The starting design was a 69-residue minibinder set against a DUF4124 domain-containing protein from a Gammaproteobacteria bacterium. Its N-terminal loop ran along a target strand, while its first and third helices rested against the target's helices. All structures and outcomes described here were predicted by computation, and none was measured.

Target sequence: MRNHLFLLVIAGVMGMTTIQAEVFRWVDERGKVHFSDRPPGGGAHRLEVGVQEPDTTGQERKQAETERLQQQRRQLDAYREAREARESEQQAAEAKQRQRLKYCTYARNQLGAYQSSRLYEPLADGERRYLNSSERQREIDRMQAEVDRWCDG

Starting binder sequence: GSGFRPEGLEMTNEEIFAFARSFVEEVFEDEEKKKKALELLDELEEKSKQGKQFSQPEVFFAIMDILMQ

Modelled complex:
């Protein structure tokens, strides 16, 4: 089955949000980035360097920098999502307009054909039963209603 | 009541169904309705090959009934 609707449904499920535990980000003395579910800093390492418990001022600056970058990322993502939503809405509106125009064009063409010709019902033996004036007017009125429904917008 | 044909402006059965299929492919957005409409057109065209006569409005109103559901 080559149905694009099937693919869209599967893609929608991929958006599951995982609950993430707090993760600490820190950089070691070699410049390597580490991620851990425990606060950085070991008692032995702290004792060897003679420095008190991990420099909270430096850690606070790194957290603030990370939060700023994350906020900037969120703002850019929000802007892109808003733009994509507007473009999607515009594309949907354009598609609906094309649909109305195609049906409007068909209805006008049929109305014109009805107004410019006799109408008949084909019979099984190859004969024709022509509509009388009352029957013809009812069919014209029916087609006019379709024109009014789809072309007046 | 919608099987009436405009004299001198008739379409062949082949033209009627080709136009209707093109309209369904271009206009119907709901895939379930599109499939249902195309299946109806296949059924009607088969009846047409068996001798039943259809007009363009008759075929068109049938697929429009599906669209409007």
């Amino acid at each position: 089955m080559r149905n694009h609707l099937f693919l869209l449904v599967i893609a929608g499920v991929m958006g599951m949000t995982t609950i993430q535990a707090e993760v600490f980000r820190w950089v070691d003395e070699r410049g390597k980035v580490h991620f851990s579910d425990r606060p950085p800093g070991g008692g032995a390492h702290r004792l060897e360097v003679g420095v008190q418990e991990p420099d909270t001022t430096g850690q606070e600056r790194k957290q603030a920098e990370t939060e700023r970058l994350q906020q900037q990322r969120r703002q850019l993502d929000a802007y892109r999502e808003a733009r994509e939503a507007r473009e999607s809405e515009q594309q949907a509106a354009e598609a609906k307009q094309r649909q109305r125009l195609k049906y409007c064009t068909y209805a006008r063409n049929q109305l014109g054909a009805y107004q410019s010709s006799r109408l008949y019902e084909p019979l099984a033996d190859g004969e024709r039963r022509y509509l009388n004036s009352s029957e013809r007017q009812r069919e014209i009125d029916r087609m006019q209603a379709e024109v009014d429904r789809w072309c007046d917008g | 009541g919608s099987g009436f044909r405009p004299e001198g402006l008739e379409m062949t059965n082949e033209e009627i169904f080709a136009f209707a299929r093109s309209f369904v492919e271009e206009v119907f957005e709901d895939e379930e309705k599109k499939k249902k409409a195309l299946e109806l057109l296949d059924e009607l065209e088969e009846k047409s090959k068996q001798g039943k006569q259809f007009s363009q409005p008759e075929v068109f109103f049938a697929i429009m009934d599906i669209l409007m559901q």

In the binder's loop, Arg5 and Glu7 formed backbone hydrogen bonds with target Tyr120 and Arg118, respectively. In its first helix, Phe23 and Val27 lay near target Lys102, and its third helix faced an aromatic surface that included target Tyr103, Tyr106 and Trp150. Each mutant was made from, and compared with, the best design up to that point, called the current lead.

E29N changed binder Glu29, a loop residue that only grazed target Ala95 and Gln99. The substitution was predicted to be neutral, and the starting design remained the current lead. Asn29 brushed Ala95 alone, so this peripheral side chain probably had little to lose.

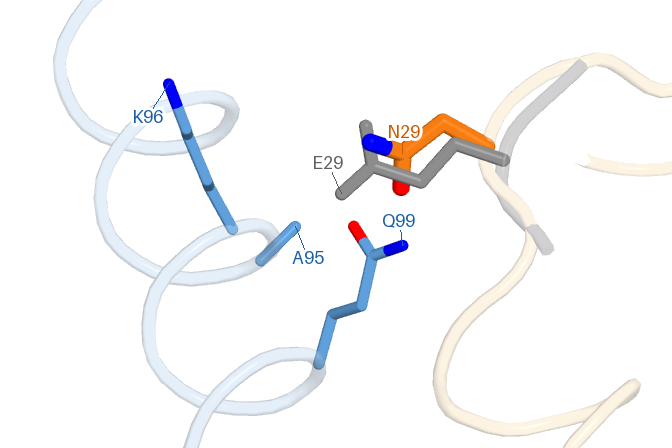
E29N near target Ala95, Lys96 and Gln99, with the old side chain in gray, the new one in orange and target residues in blue. In every panel, a dashed line is a polar contact in that particular model; a bond that most other predictions lack is treated as absent in the text.

F4L replaced Phe4 of the binder's N-terminal loop, whose ring lay against target Glu121, Leu131 and Glu139. Predicted affinity was much higher, and this mutant became the current lead. Leu4 kept contact with Leu131 and Glu139 and added no new partner. A smaller aliphatic group may have fitted more comfortably between a leucine and acidic neighbors, although the contacts alone did not explain so large a gain.

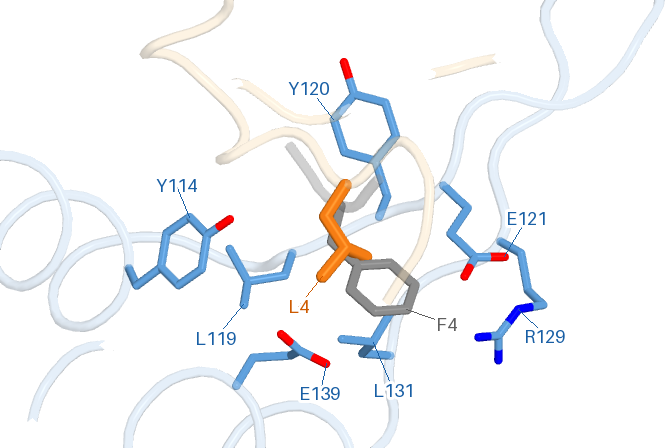
F4L among target Tyr114, Leu119, Glu121, Leu131 and Glu139.

In the binder's third helix, L67S put a small polar residue in place of a leucine that scarcely reached target Gln99. The mutant outperformed the current lead in silico and replaced it, so F4L+L67S was carried forward. Ser67 sat against target Tyr103 and hydrogen-bonded to it. Elsewhere, binder Pro57 gained contact with target Gln110 and binder Phe61 with target Tyr106, which binder Phe19 left. Engaging the target from a nearly idle position probably helped, as may the accompanying shifts.

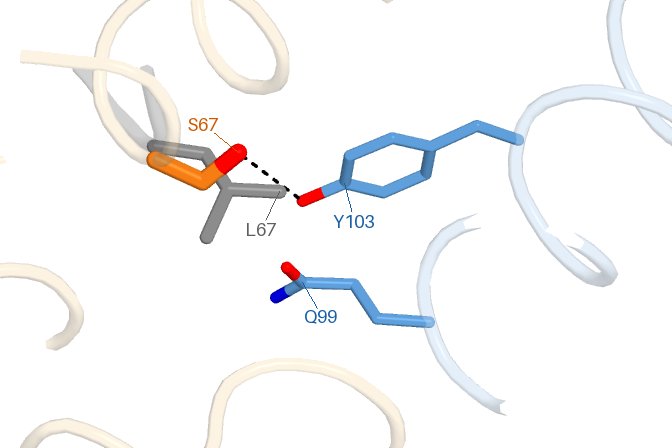
L67S beside target Gln99 and Tyr103.

Binder Phe61, also in the third helix, was surrounded by target Tyr106, Ala107, Met143, Glu146 and Trp150. Its substitution F61H was computed to be unfavorable. His61 made only faint contact with target Tyr103 and Glu146, and binder Gln56 and Ser67 lost their hydrogen bonds to the target tyrosines. The smaller, more polar ring was probably a poor match for this largely hydrophobic pocket.

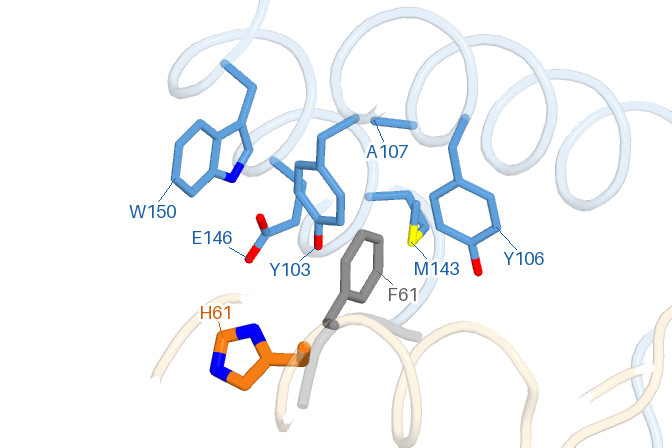
F61H with target Tyr103, Tyr106, Ala107, Met143, Glu146 and Trp150.

Q56F altered binder Gln56, a third-helix residue that leaned on target Tyr106 and hydrogen-bonded to it. The modelled interaction got much weaker. Phe56 touched target Tyr106 and Gln110, but the hydrogen bond was gone, and neighboring binder Pro57 lost contact with target Gln110 and Tyr114. The ring seemed to cost a polar interaction while disturbing the seating of the helix.

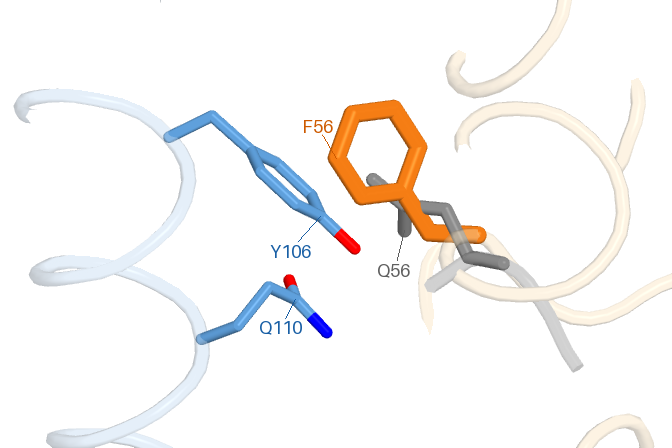
Q56F next to target Tyr106 and Gln110.

F23Y added a hydroxyl to binder Phe23, which rested on target Tyr103 from the first helix. Predicted affinity stayed about the same, and the substitution was not kept. Tyr23 hydrogen-bonded to Tyr103, but binder Glu26 lost its salt bridge to target Lys102, and binder Val27 drew away from target Gln99 and Lys102. The gains and losses plausibly cancelled.

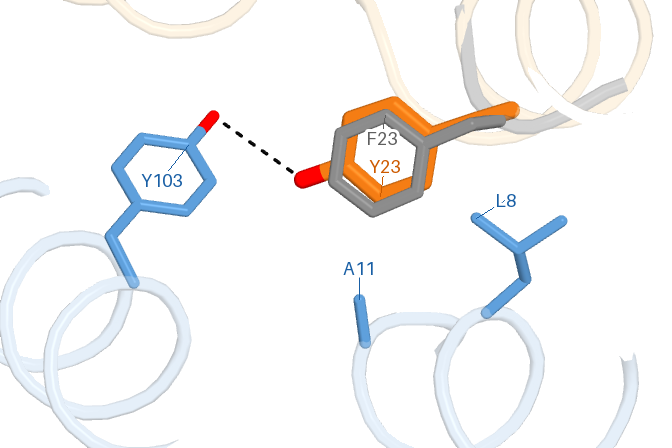
F23Y with target Leu8, Ala11 and Tyr103, the old binder superimposed on the new pose.

R5F changed binder Arg5, the loop residue that paired its backbone with target Tyr120 and lay across Tyr120 and Pro122. This was predicted to be strongly deleterious. Phe5 preserved those same contacts, so they did not account for the result. Elsewhere, binder Glu7 lost a hydrogen bond to target Ser117 and binder Pro57 left target Tyr114, which suggested an effect beyond the immediate site.

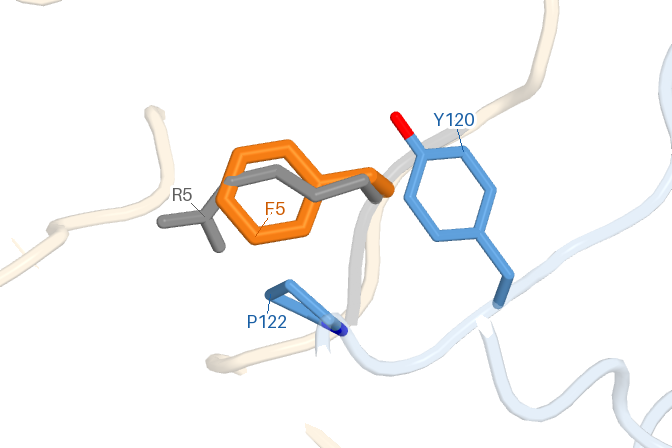
R5F alongside target Tyr120 and Pro122.

The adjacent binder residue, Pro6, skimmed target Ala113, Ser117, Arg118 and Leu119. With P6Q, the modelled interaction was essentially unchanged, and the current lead stood. Gln6 hydrogen-bonded to target Gln110 and met target Tyr114 and Leu119, while binder Glu7 lost its bond to Ser117. The new contacts may only have offset that loss and the rigidity that proline had supplied.

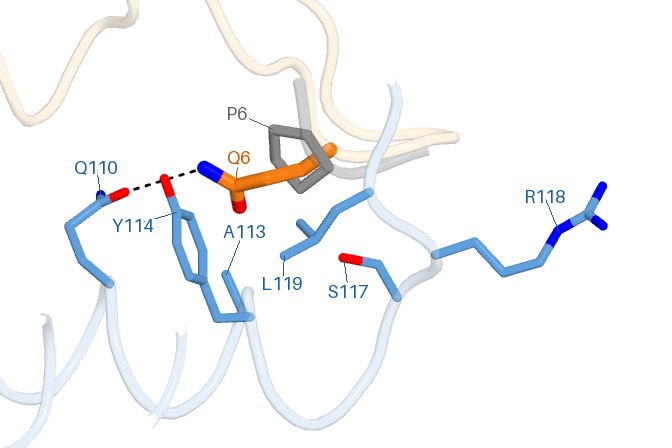
P6Q amid target Gln110, Ala113, Tyr114, Ser117, Arg118 and Leu119.

Q53I placed a branched hydrophobic residue in a binder loop where Gln53 lightly touched target Pro122. In silico, the mutant performed on a par with the current lead and was set aside. Ile53 sat more closely on Pro122, while the salt bridge between binder Glu29 and target Arg98 disappeared. A small added hydrophobic contact apparently brought no net benefit here.

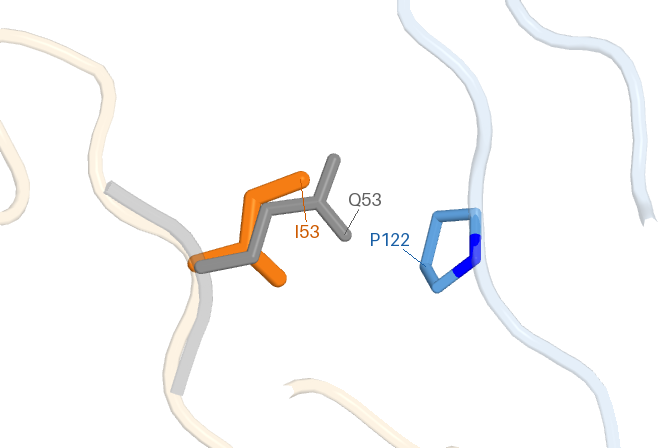
Q53I near target Pro122.

Q56W returned to binder Gln56, the hydrogen-bonding partner of target Tyr106. The mutant underperformed in silico by a wide margin. It could not be placed reliably on the target, so its contacts were unknown. Taken with Q56F, the result suggested that bulky aromatic rings were poor replacements for the slender polar amide.

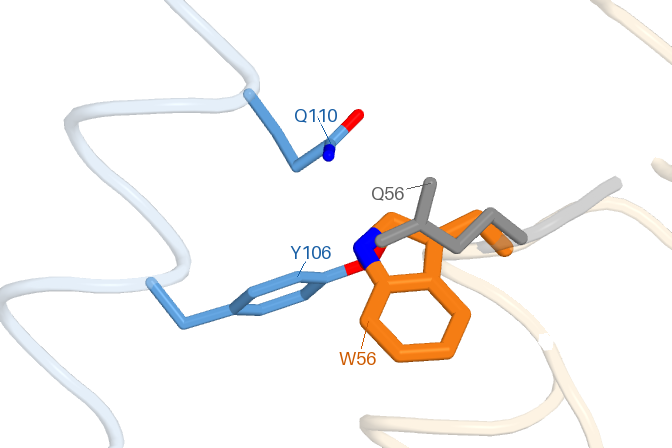
Q56W with target Tyr106 and Gln110.

R5E reversed the charge of binder Arg5, which lay along target Tyr120 and Pro122. Predicted affinity was far lower. Glu5 retained those contacts and the backbone hydrogen bond, but binder Pro57 again left target Tyr114. Since an uncharged ring had also been costly, added negative charge was unlikely to be the whole cause. Arginine's positive charge or long reach may have mattered in a way its direct contacts did not reveal.

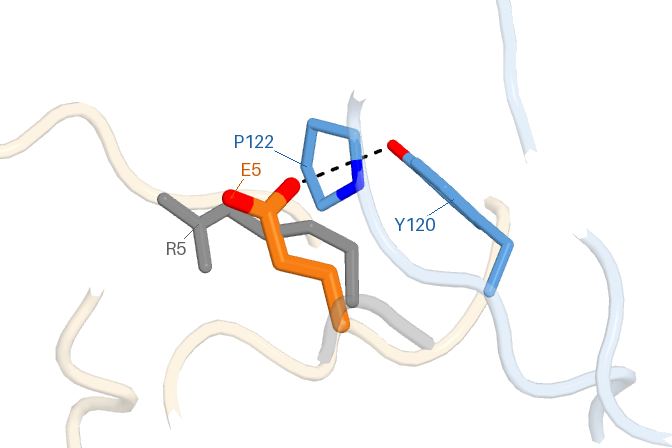
R5E beside target Tyr120 and Pro122.

In the binder's first helix, V27M lengthened a valine that was in contact with target Gln99, Lys102 and Tyr103. The substitution was computed to be neither favorable nor unfavorable and was not adopted. Met27 kept only Lys102, and binder Glu26 and Glu29 lost their salt bridges. New third-helix contacts, including a hydrogen bond from binder Ser67 to target Gln99, may have compensated.

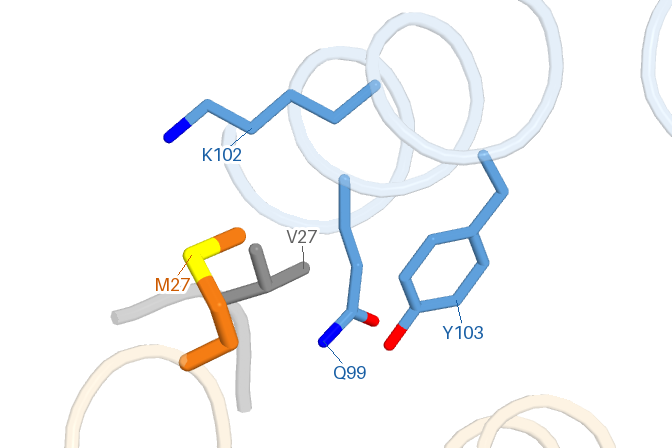
V27M facing target Gln99, Lys102 and Tyr103.

S67F exchanged binder Ser67, hydrogen-bonded to target Tyr103, for an aromatic ring. The change was predicted to be neutral, so serine stayed. Phe67 reached target Lys96, Gln99, Arg100 and Trp150, while target Tyr106 lost its hydrogen bond with binder Gln56 and its contact with binder Phe61. Serine and phenylalanine seemed to offer different but comparable ways of engaging a surface that leucine had hardly reached.

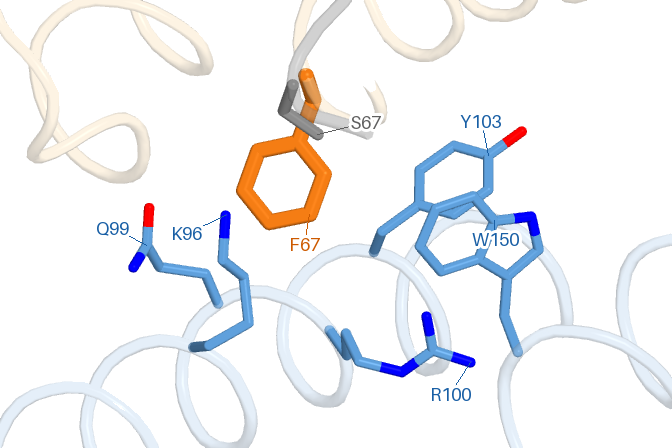
S67F among target Lys96, Gln99, Arg100, Tyr103 and Trp150.

E7W replaced binder Glu7, a loop residue that formed salt bridges with target Arg118 and Arg128, hydrogen-bonded to target Tyr130 and lay against target Tyr120. It also made backbone hydrogen bonds with target Ser117 and Arg118. The modelled interaction became far weaker, and no dependable bound arrangement emerged. The likely reason was that a large neutral indole could not stand in for a carboxylate held between arginines.

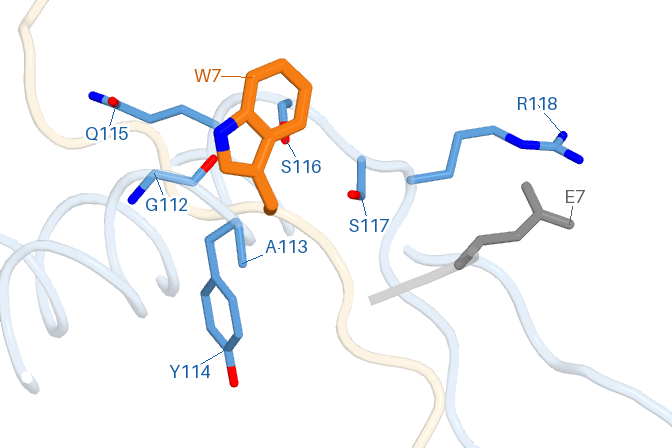
E7W superimposed on the earlier design's pose, with target residues Gly112 through Arg118.

G3L added a side chain at binder Gly3, where the N-terminal loop passed lightly over target Tyr120, Glu121 and Pro122. It was computed to be highly unfavorable. Leu3 merely brushed Tyr120 and Pro122, while binder Glu7 lost its bond to target Ser117 and binder Glu26 and Glu29 lost their salt bridges. Local contacts offered little explanation, but glycine may have allowed a backbone shape that larger residues resist.

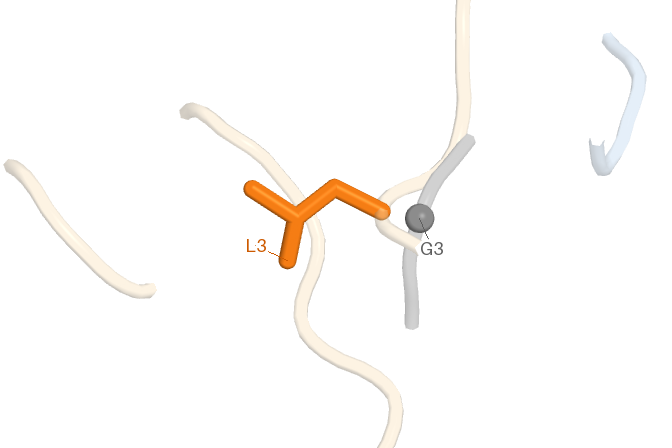
G3L, with no target residue near enough to be drawn.

Binder Asp65, in the third helix, formed a salt bridge with target Arg149. D65E left predicted affinity much as it was, and aspartate was retained. Glu65 made the same salt bridge, presumably because these flexible side chains could accommodate the extra methylene.

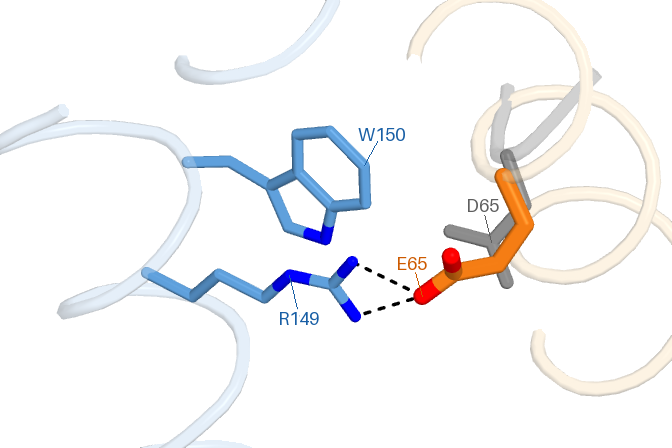
D65E next to target Arg149 and Trp150.

P57M changed binder Pro57, which nestled against target Gln110, Tyr114 and Met143 early in the third helix. This mutant underperformed the current lead in silico. Met57 still met Tyr114 and Met143, but binder Phe61 lost contact with target Tyr106, Ala107 and Trp150. The longer side chain may have shifted the helix enough to loosen the ring one turn away.

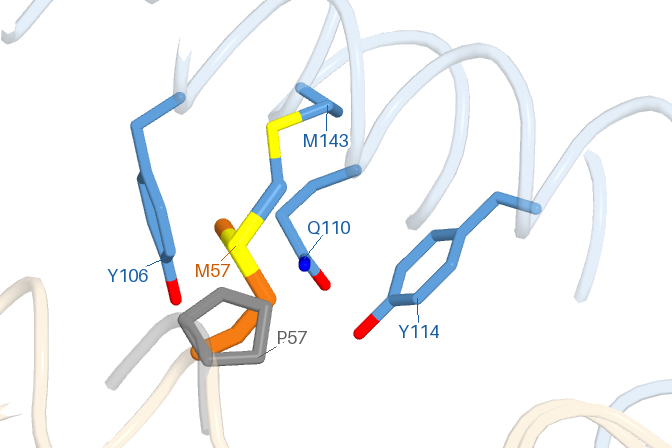
P57M with target Tyr106, Gln110, Tyr114 and Met143.

F61Y added a hydroxyl to binder Phe61 in its pocket of target Tyr106, Ala107, Met143, Glu146 and Trp150. The substitution was predicted to be deleterious. Tyr61 lay against target Arg142, Met143 and Glu146, away from the pocket's aromatic walls, and binder Asp65 lost its salt bridge to target Arg149. As with histidine, a more polar ring appeared to settle poorly in this site.

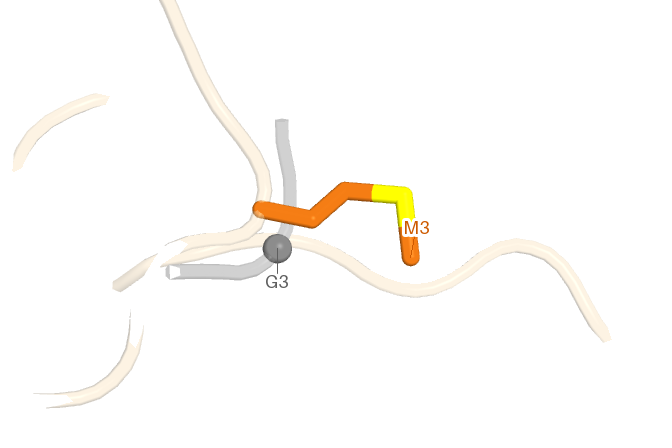
G3M, with no target residue close enough to be shown.



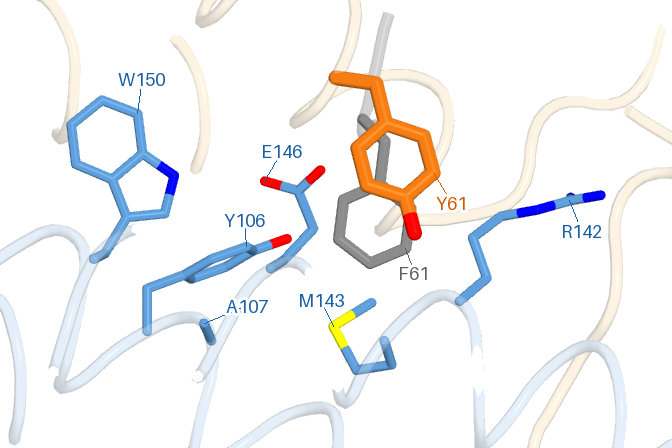
F61Y among target Tyr106, Ala107, Arg142, Met143, Glu146 and Trp150.

G3M, made between P57M and F61Y, replaced binder Gly3 where it grazed target Tyr120, Glu121 and Pro122. Predicted affinity was much lower. Met3 touched the same residues just as faintly, and binder Phe61 lost contact with target Trp150. As with leucine, the cost plausibly came from restricting the loop's backbone.

The best design overall was F4L+L67S. Its predicted affinity was far higher than that of the starting design, and its interface was modelled with confidence.

Final binder sequence: GSGLRPEGLEMTNEEIFAFARSFVEEVFEDEEKKKKALELLDELEEKSKQGKQFSQPEVFFAIMDISMQ

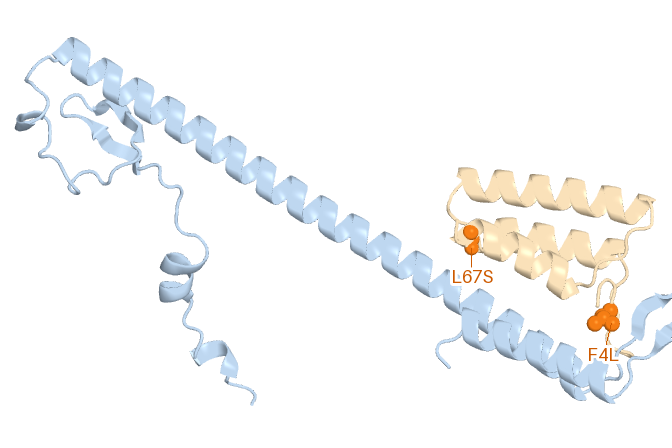
The whole final complex, with the target in pale blue, the binder in pale orange and the side chains changed by F4L+L67S as orange spheres.

For this target, the predictions favored a binder that paired an extended loop with the strand around target Tyr120 and seated a helix on target Tyr103, Tyr106 and Trp150. In the binder's loop, they favored glycine at position 3, leucine over phenylalanine at 4, arginine at 5, and glutamate at 7 to meet target Arg118 and Arg128. In the binder's third helix, they favored a hydrogen-bonding glutamine at 56, a compact proline at 57 and a nonpolar phenyl ring at 61. Position 67 did best with a residue that engaged the target, whether serine or phenylalanine.

The substitutions tried at binder positions 6, 23, 27, 29, 53 and 65 made little predicted difference, even when they added contacts. The predictions argued against large side chains at 3, removal of the original charges at 5 and 7, bulky aromatics at 56, a long side chain at 57 and polar rings at 61.